# A nanobody interface on a Kribbella cupin

A histidine, the only aromatic side chain offered by the strands of this site, lies between a leucine-bearing loop and a group of acidic residues. It belongs to the target, a mannose-6-phosphate isomerase-like protein of the cupin superfamily from Kribbella, and the binder is a nanobody. All structures and changes in binding described here are predictions of a computational model, not experimental observations.

Target sequence: MTNEPIDLRAVLKTFDELWSPRIAARINDYDVRVTHVAGSYIWHVHETTDEFFLVLEGELSIALRDPDERVVSLTPGTVFVVPRGVYHRPFSDAGADIVVIDPAGTPTTGDTHDTLPDHIRTSTGIPLD

Starting nanobody: QVQLQESGGGLVQPGGSLRLSCIASGRTSNIYMMGWFRQVPGKERTFVSGIRASDDRKYYVNSVKGRFTISRDRAKNTVYLQMNSLKPEDTAVYYCAASLRGRTGAYWGQGTQVTVSS

Predicted starting complex, target first:
Amino acid sequence: MTNEPIDLRAVLKTFDELWSPRIAARINDYDVRVTHVAGSYIWHVHETTDEFFLVLEGELSIALRDPDERVVSLTPGTVFVVPRGVYHRPFSDAGADIVVIDPAGTPTTGDTHDTLPDHIRTSTGIPLD
Amino acid sequence: QVQLQESGGGLVQPGGSLRLSCIASGRTSNIYMMGWFRQVPGKERTFVSGIRASDDRKYYVNSVKGRFTISRDRAKNTVYLQMNSLKPEDTAVYYCAASLRGRTGAYWGQGTQVTVSS
């Protein structure tokens, strides 16, 4: 990758897939991933890593078991970090464009997850060209 | 407040087509996204298709890509879902949804039944 600024909104315009993050940049051993989301993802957990969420456009909700079920809602410019070991399920009734930061190689479905429905596939992020 | 009214559901044979409509009324100027969800009895609503108001970017769940087309008429505040090559597994109540910038949660219509059977 060249060392130039990366326009995250421009990256988001290059693909239409939902829940299919692209790796827009890397910092240390972490991916800065961007994705379109709508509807519900699955309950999952990352046992040893925190997971960073930021909304660029739209609205993201994150259901948490922390330890009781609760929901946090993110609007553009808001950040939420899901602590390691906390089960969570991101969802967006309205759709959103979001940034997710995880260690490189982190699967989108976590270390432990519900049975995958047919429309959800594990990804470790798709590099830019 | 935003109100949504769906129409166009019905009974159709496998391979057939239906066109759903959703008319939005009320304070519609801040709608960020409109779309369609569907629900089979005993299961949660699942996303089907959506259209973003700012640029008409269209989203589809993989199971309907190539068969369903979402579109809208800005002048009528109406979103359409053209459903072609319908399969029995498309049988569900279809709900229109809209979300507004700066507001949590979506507005929902009351639903329209789509039944695909021989």
């Amino acid at each position: 990758m060249t060392n130039e600024p990366i326009d995250l909104r421009a990256v988001l315009k290059t693909f239409d897939e939902l829940w299919s993050p692209r790796i827009a940049a890397r910092i240390n051993d972490y991916d800065v991933r961007v994705t379109h989301v709508a509807g519900s993802y699955i309950w999952h957990v990352h046992e040893t890593t925190d997971e960073f969420f930021l909304v660029l456009e739209g609205e993201l909700s994150i259901a948490l078991r922390d330890p009781d079920e609760r929901v946090v809602s993110l609007t553009p410019g808001t950040v939420f970090v899901v602590p390691r070991g906390v089960y969570h399920r991101p969802f967006s009734d309205a759709g959103a464009d979001i940034v997710v930061i995880d260690p490189a190689g982190t699967p989108t479905t976590g270390d432990t997850h519900d049975t995958l429905p047919d429309h959800i596939r594990t990804s470790t992020g798709i590099p830019l060209d | 407040q935003v109100q949504l009214q769906e129409s166009g559901g019905g009974l159709v044979q496998p391979g057939g087509s239906l066109r759903l409509s959703c008319i939005a009324s009320g304070r519609t100027s801040n709608i960020y996204m409109m779309g369609w969800f569907r629900q089979v009895p005993g299961k949660e609503r699942t996303f089907v298709s959506g259209i973003r108001a700012s640029d008409d970017r269209k989203y589809y769940v993989n199971s309907v890509k190539g068969r369903f087309t979402i579109s809208r008429d800005r002048a009528k505040n109406t979103v359409y879902l053209q459903m072609n090559s319908l399969k029995p597994e498309d049988t569900a109540v279809y709900y229109c949804a809209a979300s507004l910038r700066g507001r949590t949660g979506a507005y929902w219509g009351q639903g329209t039944q789509v039944t695909v059977s021989s």

Numbering runs sequentially along each chain rather than following an antibody scheme. Residues of the target are labelled as such; all others belong to the binder.

In the starting model, Arg57 and Tyr59 of CDR2 meet that histidine, target His36, while Arg52 forms a salt bridge with target Asp97. In CDR1, Tyr32 rests on target Glu57 and Gly58, and Met33 on target Ala94 and Gly95. From CDR3, Ser99 reaches target Ala94 and Thr104 reaches target Glu59. Framework residues Phe37, Phe47 and Val61 complete the footprint. In each round, a script applies mutations to the incumbent, the best design so far.

## CDR2 and the histidine patch

Round 1 combines Arg57 to Gln, Thr104 to His and Ala106 to Arg, and underperforms the starting design in silico. The variant cannot be placed reliably on the target. Arg57 hydrogen-bonds to the backbone of target Lys13 and Phe15, which the shorter glutamine may not reach, although the CDR3 mutations could equally be responsible.

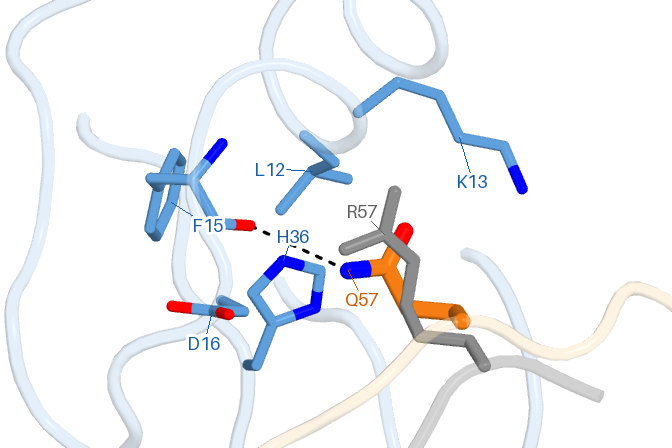
Arg57 to Gln near target Lys13, Phe15 and His36, with the old side chain gray, the new one orange and target residues blue. The close-ups each come from a single predicted structure, whose polar contacts are dashed; the description keeps to bonds found in a majority of the models.

In round 2, Tyr59 to Arg, Thr104 to Lys and Gly105 to Asn are disfavored by the calculation. Tyr59 lies against target Leu18 and His36 and hydrogen-bonds to the latter. A flexible, charged chain is plausibly a poor substitute for its ring, but the model settles on no arrangement that would show this.

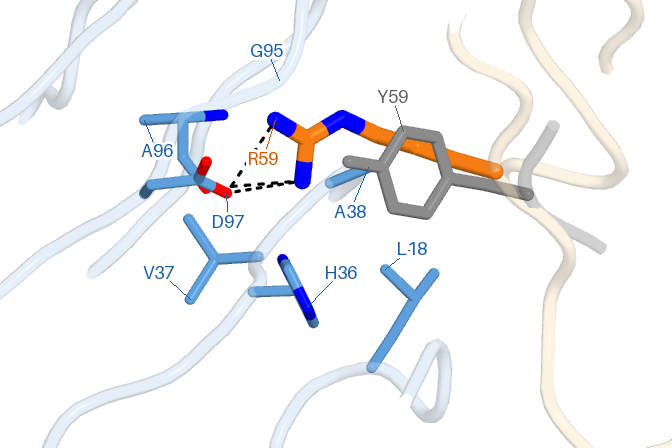
Tyr59 to Arg beside target Leu18, His36 and Asp97.

Tyr32 to Pro, Arg57 to Gln and Tyr59 to Asn, tried in round 3, are predicted to be deleterious. The binding geometry is uncertain. Both residues facing target His36 become shorter, and proline removes the ring that covers target Glu57 and Gly58.

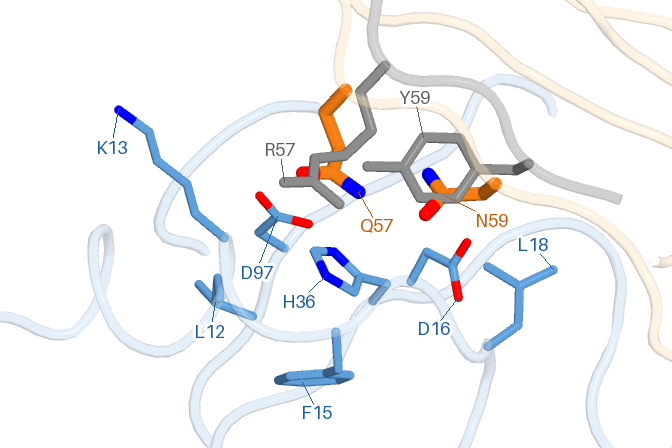
Arg57 to Gln and Tyr59 to Asn around target Phe15, Leu18 and His36.

Round 4 introduces Arg57 to Pro, Ser99 to Arg and Gly105 to Tyr, which the calculation disfavors. No dependable complex emerges. Proline cannot donate the hydrogen bonds of Arg57, and the other mutations put bulk where small residues approach target Ala94 and Glu59.

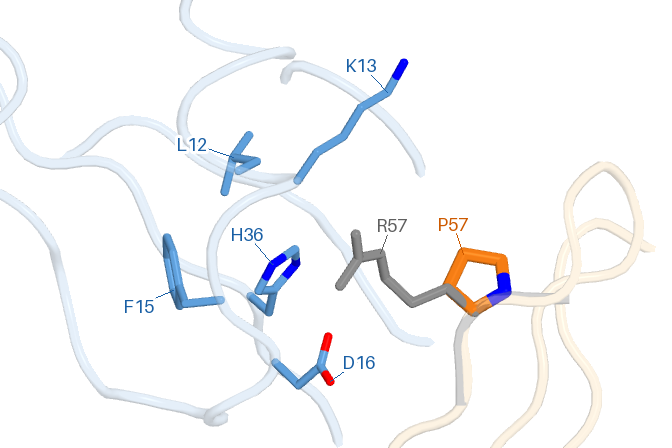
Arg57 to Pro, overlaid on the incumbent's pose, near target Lys13, Phe15 and His36.

With Met33 to Tyr, Tyr59 to Lys and Gly105 to Ala, the round 5 variant underperforms in silico. Its placement is unresolved. Lysine gives up the aromatic surface against target Leu18, while a rigid tyrosine may fit less easily than methionine over target Ala94 and Gly95.

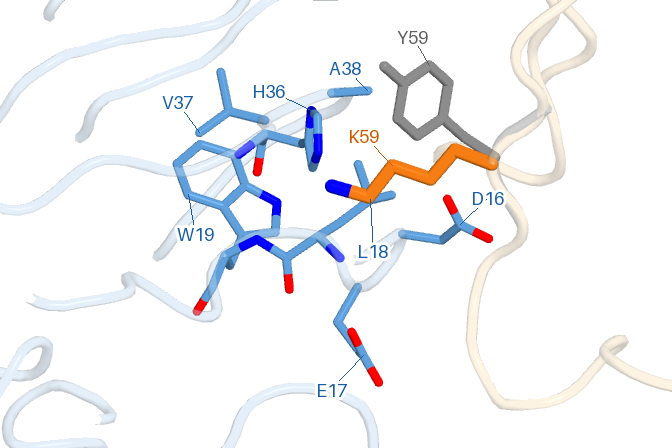
Tyr59 to Lys, overlaid on the incumbent's pose, beside target Leu18 and His36.

## The acidic surface facing CDR1 and CDR3

Round 6 makes Tyr32 to Arg, Ser99 to Glu and Arg103 to Glu, a combination predicted to be deleterious. Arginine might seem suited to target Glu57, but the model finds no trustworthy pose. Glutamate at 99, where serine touches target Ala94, may bring unwelcome charge to an already acidic surface. Arg103 only grazes target Glu59, so it has little direct contact to lose.

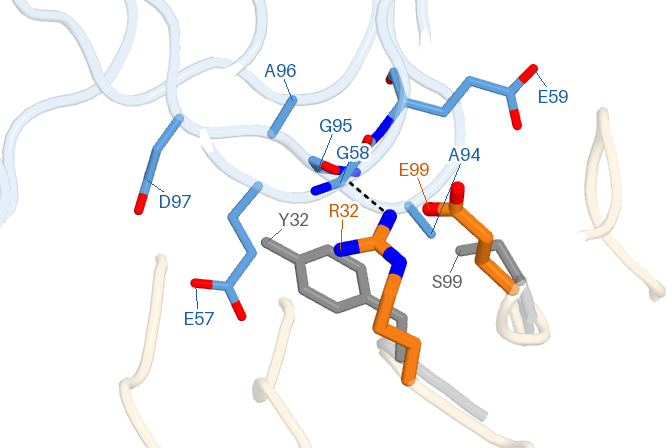
Tyr32 to Arg and Ser99 to Glu near target Glu57, Glu59 and Ala94.

In round 7, Met33 to Arg, Arg57 to Met and Thr104 to Phe outperform the incumbent in silico by a wide margin. Arg33 still lies on target Gly95 and now forms salt bridges with target Glu57 and Asp97, the carboxylates that Arg52 also engages in this design. Phe104 extends the contact of threonine from target Glu59 to Ser73 and Thr75. Met57 gives up the backbone hydrogen bonds of arginine and rests against target Asp16 and His36.

Elsewhere, Tyr32 loses contact with target Glu57, and Tyr59 loses its hydrogen bond to target His36. Better charge pairing and a broader CDR3 contact probably outweigh these losses, though no mutation can be credited alone. All three are carried into the new incumbent.

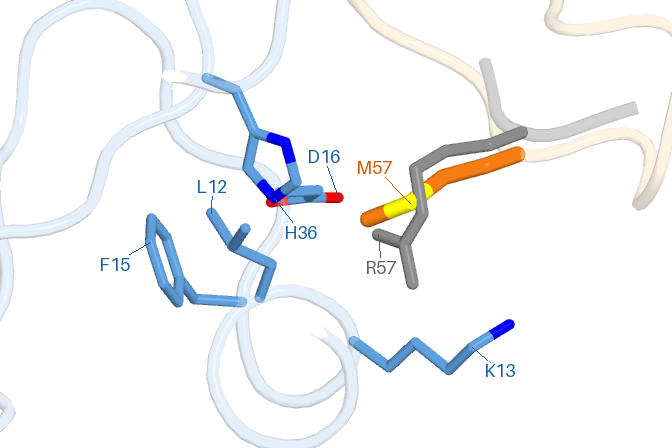
Arg57 to Met near target Lys13, Asp16 and His36.

Ala53 to Phe, Ser99 to Asp and Phe104 to Arg make up round 8 and are strongly disfavored by the calculation. The complex becomes ill-defined. Ala53 has no consistent target contact, whereas the other mutations remove the ring lying across target Glu59, Ser73 and Thr75 and add negative charge near target Ala94.

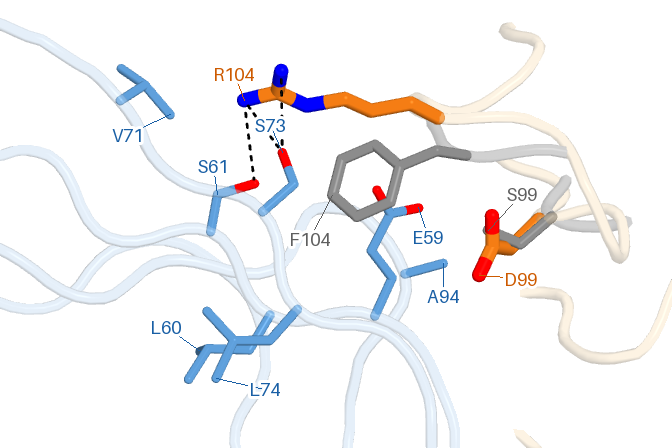
Phe104 to Arg and Ser99 to Asp near target Glu59, Ser73 and Ala94.

Round 9 tests Tyr32 to Arg, Ser99 to His and Phe104 to Arg, and the variant underperforms in silico. His99 adds contact with target Asp93 and a hydrogen bond to the backbone of target Ala94. However, Arg32 only brushes the surface where tyrosine rested on target Gly58, and Arg104 keeps target Glu59 while losing Ser73 and Thr75. Neither arginine forms a salt bridge, suggesting that nearby acids alone do not justify trading a ring for a charge.

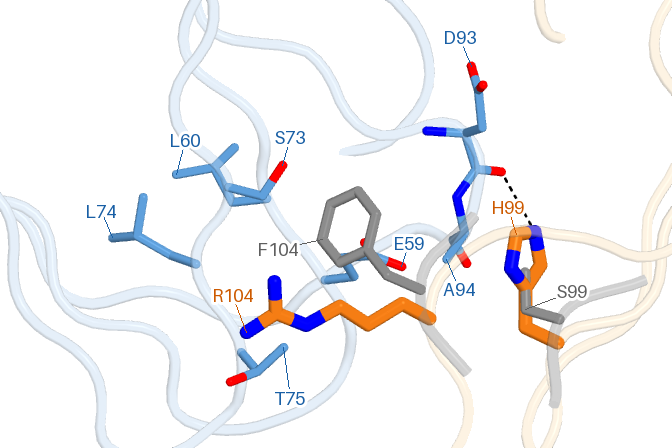
Phe104 to Arg and Ser99 to His near target Glu59, Thr75, Asp93 and Ala94.

For round 10, Arg33 to Met, Met57 to Arg and Arg103 to Glu are predicted to be highly deleterious. The first two restore starting residues, and the pose is no longer reliable. Phe104 is thus insufficient in this background, perhaps because methionine cannot pair with target Glu57 and Asp97.

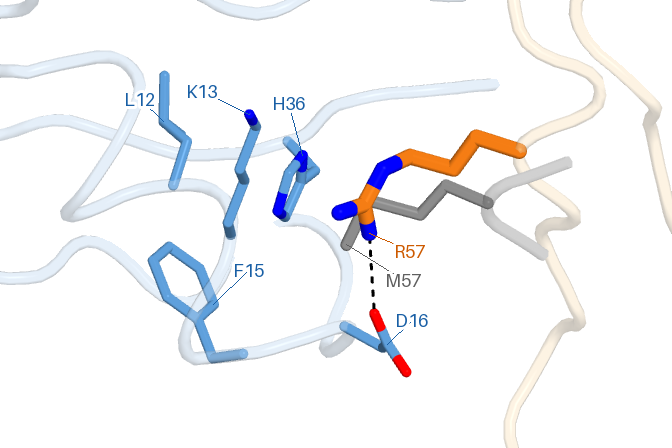
Met57 to Arg beside target Lys13, Phe15, Asp16 and His36.

Round 11 brings Arg33 to Phe, Arg52 to Lys and Asp55 to Tyr, and is heavily disfavored by the calculation. No convincing placement is found. Both arginines bridging target Glu57 and Asp97 are gone, and lysine keeps the charge without the forked guanidinium group that suits carboxylates. Asp55 makes only marginal contact with target Lys13.

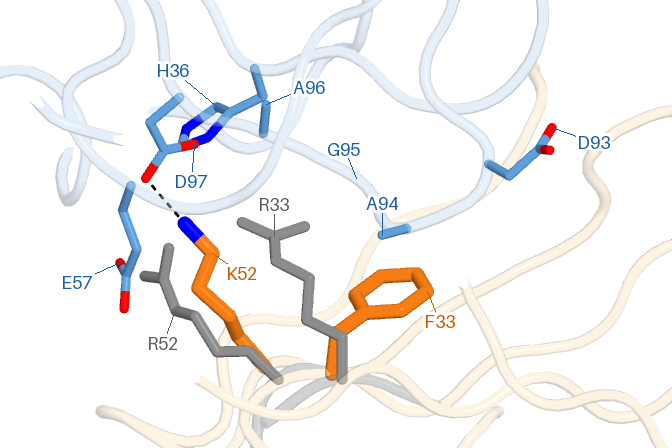
Arg33 to Phe and Arg52 to Lys near target Glu57, Gly95 and Asp97.

## Around target Gly58 and Ala94

The mutations of round 12, Tyr59 to Gln, Ser99 to Ile and Phe104 to Asp, underperform badly in silico. The model leaves the interface undetermined. Aromatic cover disappears at both target His36 and Ser73, aspartate may repel target Glu59, and branched isoleucine could crowd target Ala94.

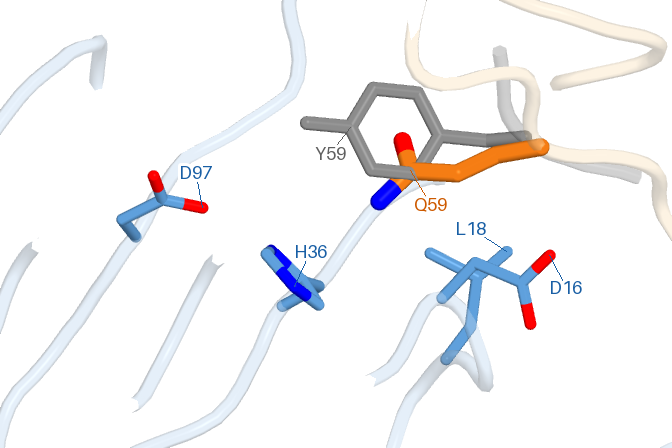
Tyr59 to Gln beside target Leu18 and His36.

In round 13, Tyr32 to Arg, Ser99 to Leu and Arg103 to Glu are predicted to be deleterious. Arg32 exchanges the contact with target Gly58 for a salt bridge to target Glu57, and Leu99 reaches target Gly58 and Glu59 as well as Ala94. Arg33 gains contact with target Ala96, while position 103 stays peripheral. These contacts do not explain the result, and they show that a fuller interface need not be predicted to bind better.

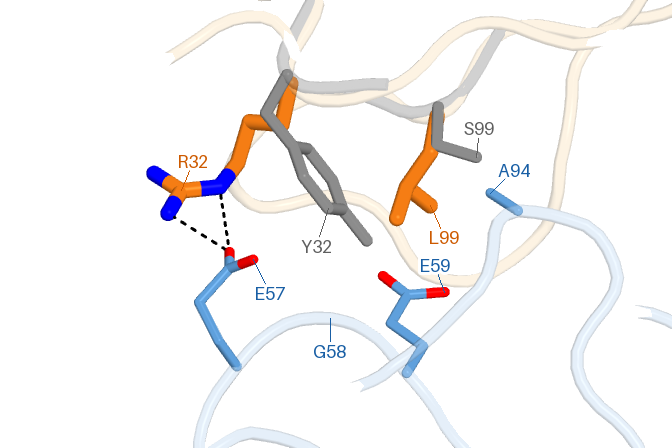
Tyr32 to Arg and Ser99 to Leu around target Glu57, Gly58, Glu59 and Ala94.

Round 14 joins Arg33 to Phe, Ser99 to Leu and Phe104 to Arg, and the calculation disfavors them by a large margin. The pose is doubtful. Leucine at 99 was compatible with a defined complex in round 13, so suspicion falls more on losing the charge of Arg33 together with the ring of Phe104.

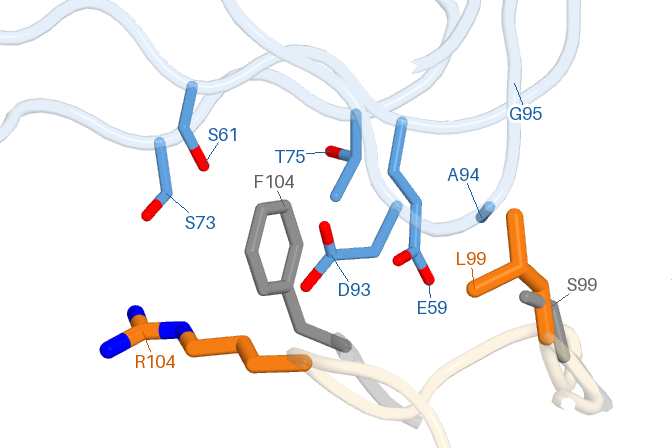
Phe104 to Arg and Ser99 to Leu, overlaid on the incumbent's pose, near target Glu59, Ser73 and Ala94.

Arg33 to Thr, Leu100 to Phe and Ala106 to Gly, in round 15, greatly underperform in silico. Thr33 touches target Ala94 and hydrogen-bonds to its backbone, but the salt bridges to target Glu57 and Asp97 vanish. Position 100 still only skims target Glu59, and Gly106 loses a faint contact with target Asp93.

The effects spread. Tyr32 gains contact with target Ala94 and a hydrogen bond to the backbone of target Gly58, but Arg52 releases target Glu57, Phe37 leaves target Asp93, and Met57 leaves target Asp16. This suggests that Arg33 helps hold the wider interface in register.

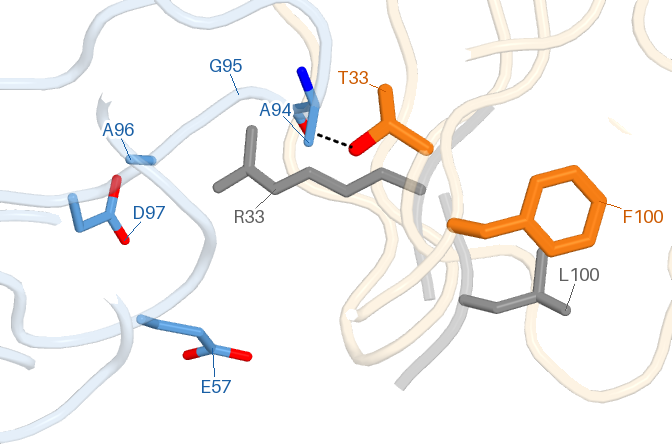
Arg33 to Thr and Leu100 to Phe, shown with target Glu57, Ala94 and Asp97.

## The flanks of the interface

Round 16 applies Tyr59 to Phe, Arg103 to Glu and Ala106 to Thr, which are predicted to be beneficial. Phe59 preserves the packing on target Leu18 and His36, and the hydroxyl it lacks had already stopped hydrogen-bonding to that histidine. Thr106 turns a glancing contact with target Asp93 into a firm one, while Glu103 remains at the margin of target Glu59. Shedding an unused polar group and filling a small gap may both help, but their shares cannot be separated. The variant becomes the incumbent, with all three mutations.

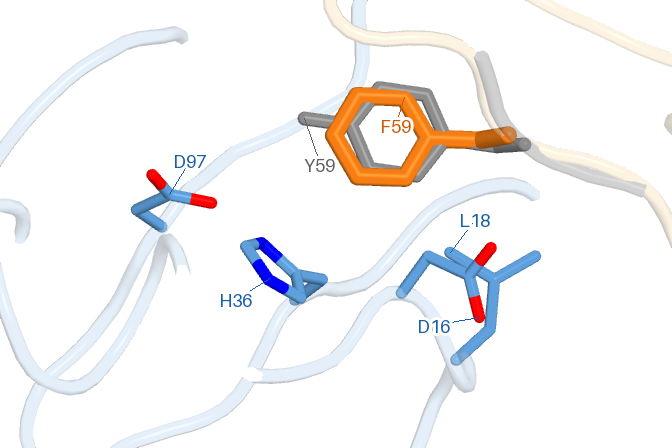
Tyr59 to Phe against target Leu18 and His36.

Round 17, with Tyr32 to Lys, Arg33 to Thr and Thr106 to Arg, is strongly disfavored by the calculation. The model yields no reliable complex. In the incumbent, Tyr32 covers target Gly58 and Glu59 and hydrogen-bonds to the latter, and Thr106 sits on target Asp93. New positive charges at these positions apparently cannot stand in for that of Arg33.

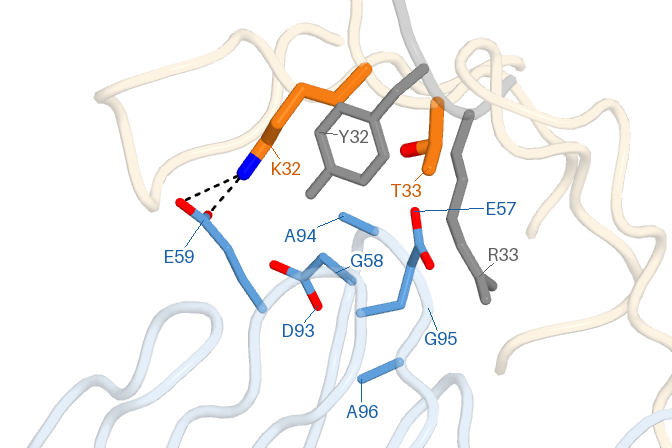
Arg33 to Thr and Tyr32 to Lys near target Glu57, Gly58, Glu59 and Ala94.

In round 18, Arg52 to His, Phe59 to Glu and Phe104 to Lys are predicted to be severely deleterious. The binder has no well-defined position. Histidine is shorter than arginine and largely neutral, making it an unlikely partner for target Glu57 and Asp97, and both flanking rings give way to charged chains.

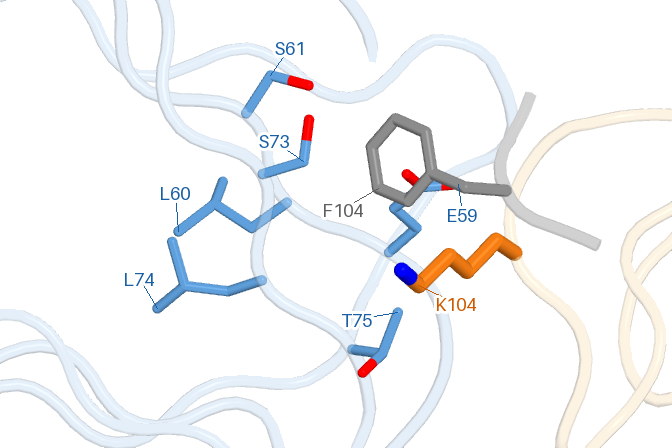
Phe104 to Lys beside target Glu59, Ser73 and Thr75.

## What the target asks of a binder

The best design is that of round 16, which far outperforms the start in silico and has a confidently modelled interface. It carries Met33 to Arg, Arg57 to Met, Tyr59 to Phe, Arg103 to Glu, Thr104 to Phe and Ala106 to Thr.

Final nanobody: QVQLQESGGGLVQPGGSLRLSCIASGRTSNIYRMGWFRQVPGKERTFVSGIRASDDMKFYVNSVKGRFTISRDRAKNTVYLQMNSLKPEDTAVYYCAASLRGEFGTYWGQGTQVTVSS

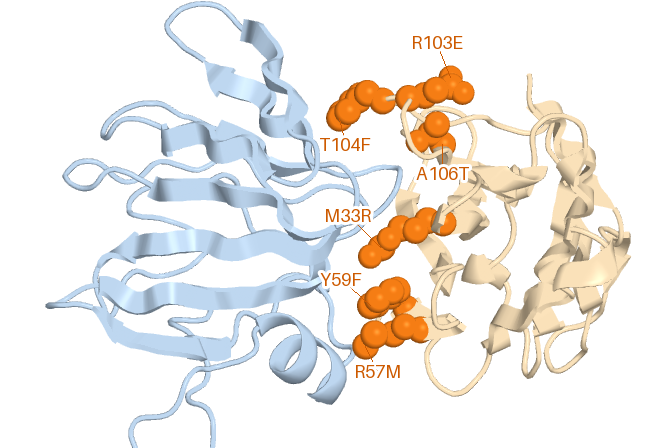
The final complex, with the target pale blue, the binder pale orange and side chains that differ from the start as orange spheres.

The predictions favor a positively charged center flanked by aromatic and nonpolar side chains. Arginines at 33 and 52 pair with target Glu57 and Asp97. On one side, an aromatic ring at 59 covers target Leu18 and His36, next to methionine at 57. On the other, phenylalanine at 104 spans target Glu59, Ser73 and Thr75, and tyrosine at 32 covers target Gly58 and Glu59.

Small residues suit the edges in the model, with serine at 99 on target Ala94 and threonine at 106 on target Asp93. Gly105 offers a backbone hydrogen bond to target Glu59. The framework adds Phe37 and Trp108 on target Asp93, Phe47 on target Leu18 and Ala38, and a salt bridge from Lys65 to target Asp16.

Because mutations always come in groups, these preferences are inferences. With that caution, the predictions argue against removing either central arginine, enlarging Ser99, or replacing the rings at 32, 59 and 104 with charged or polar chains, even where an acidic target residue lies close by.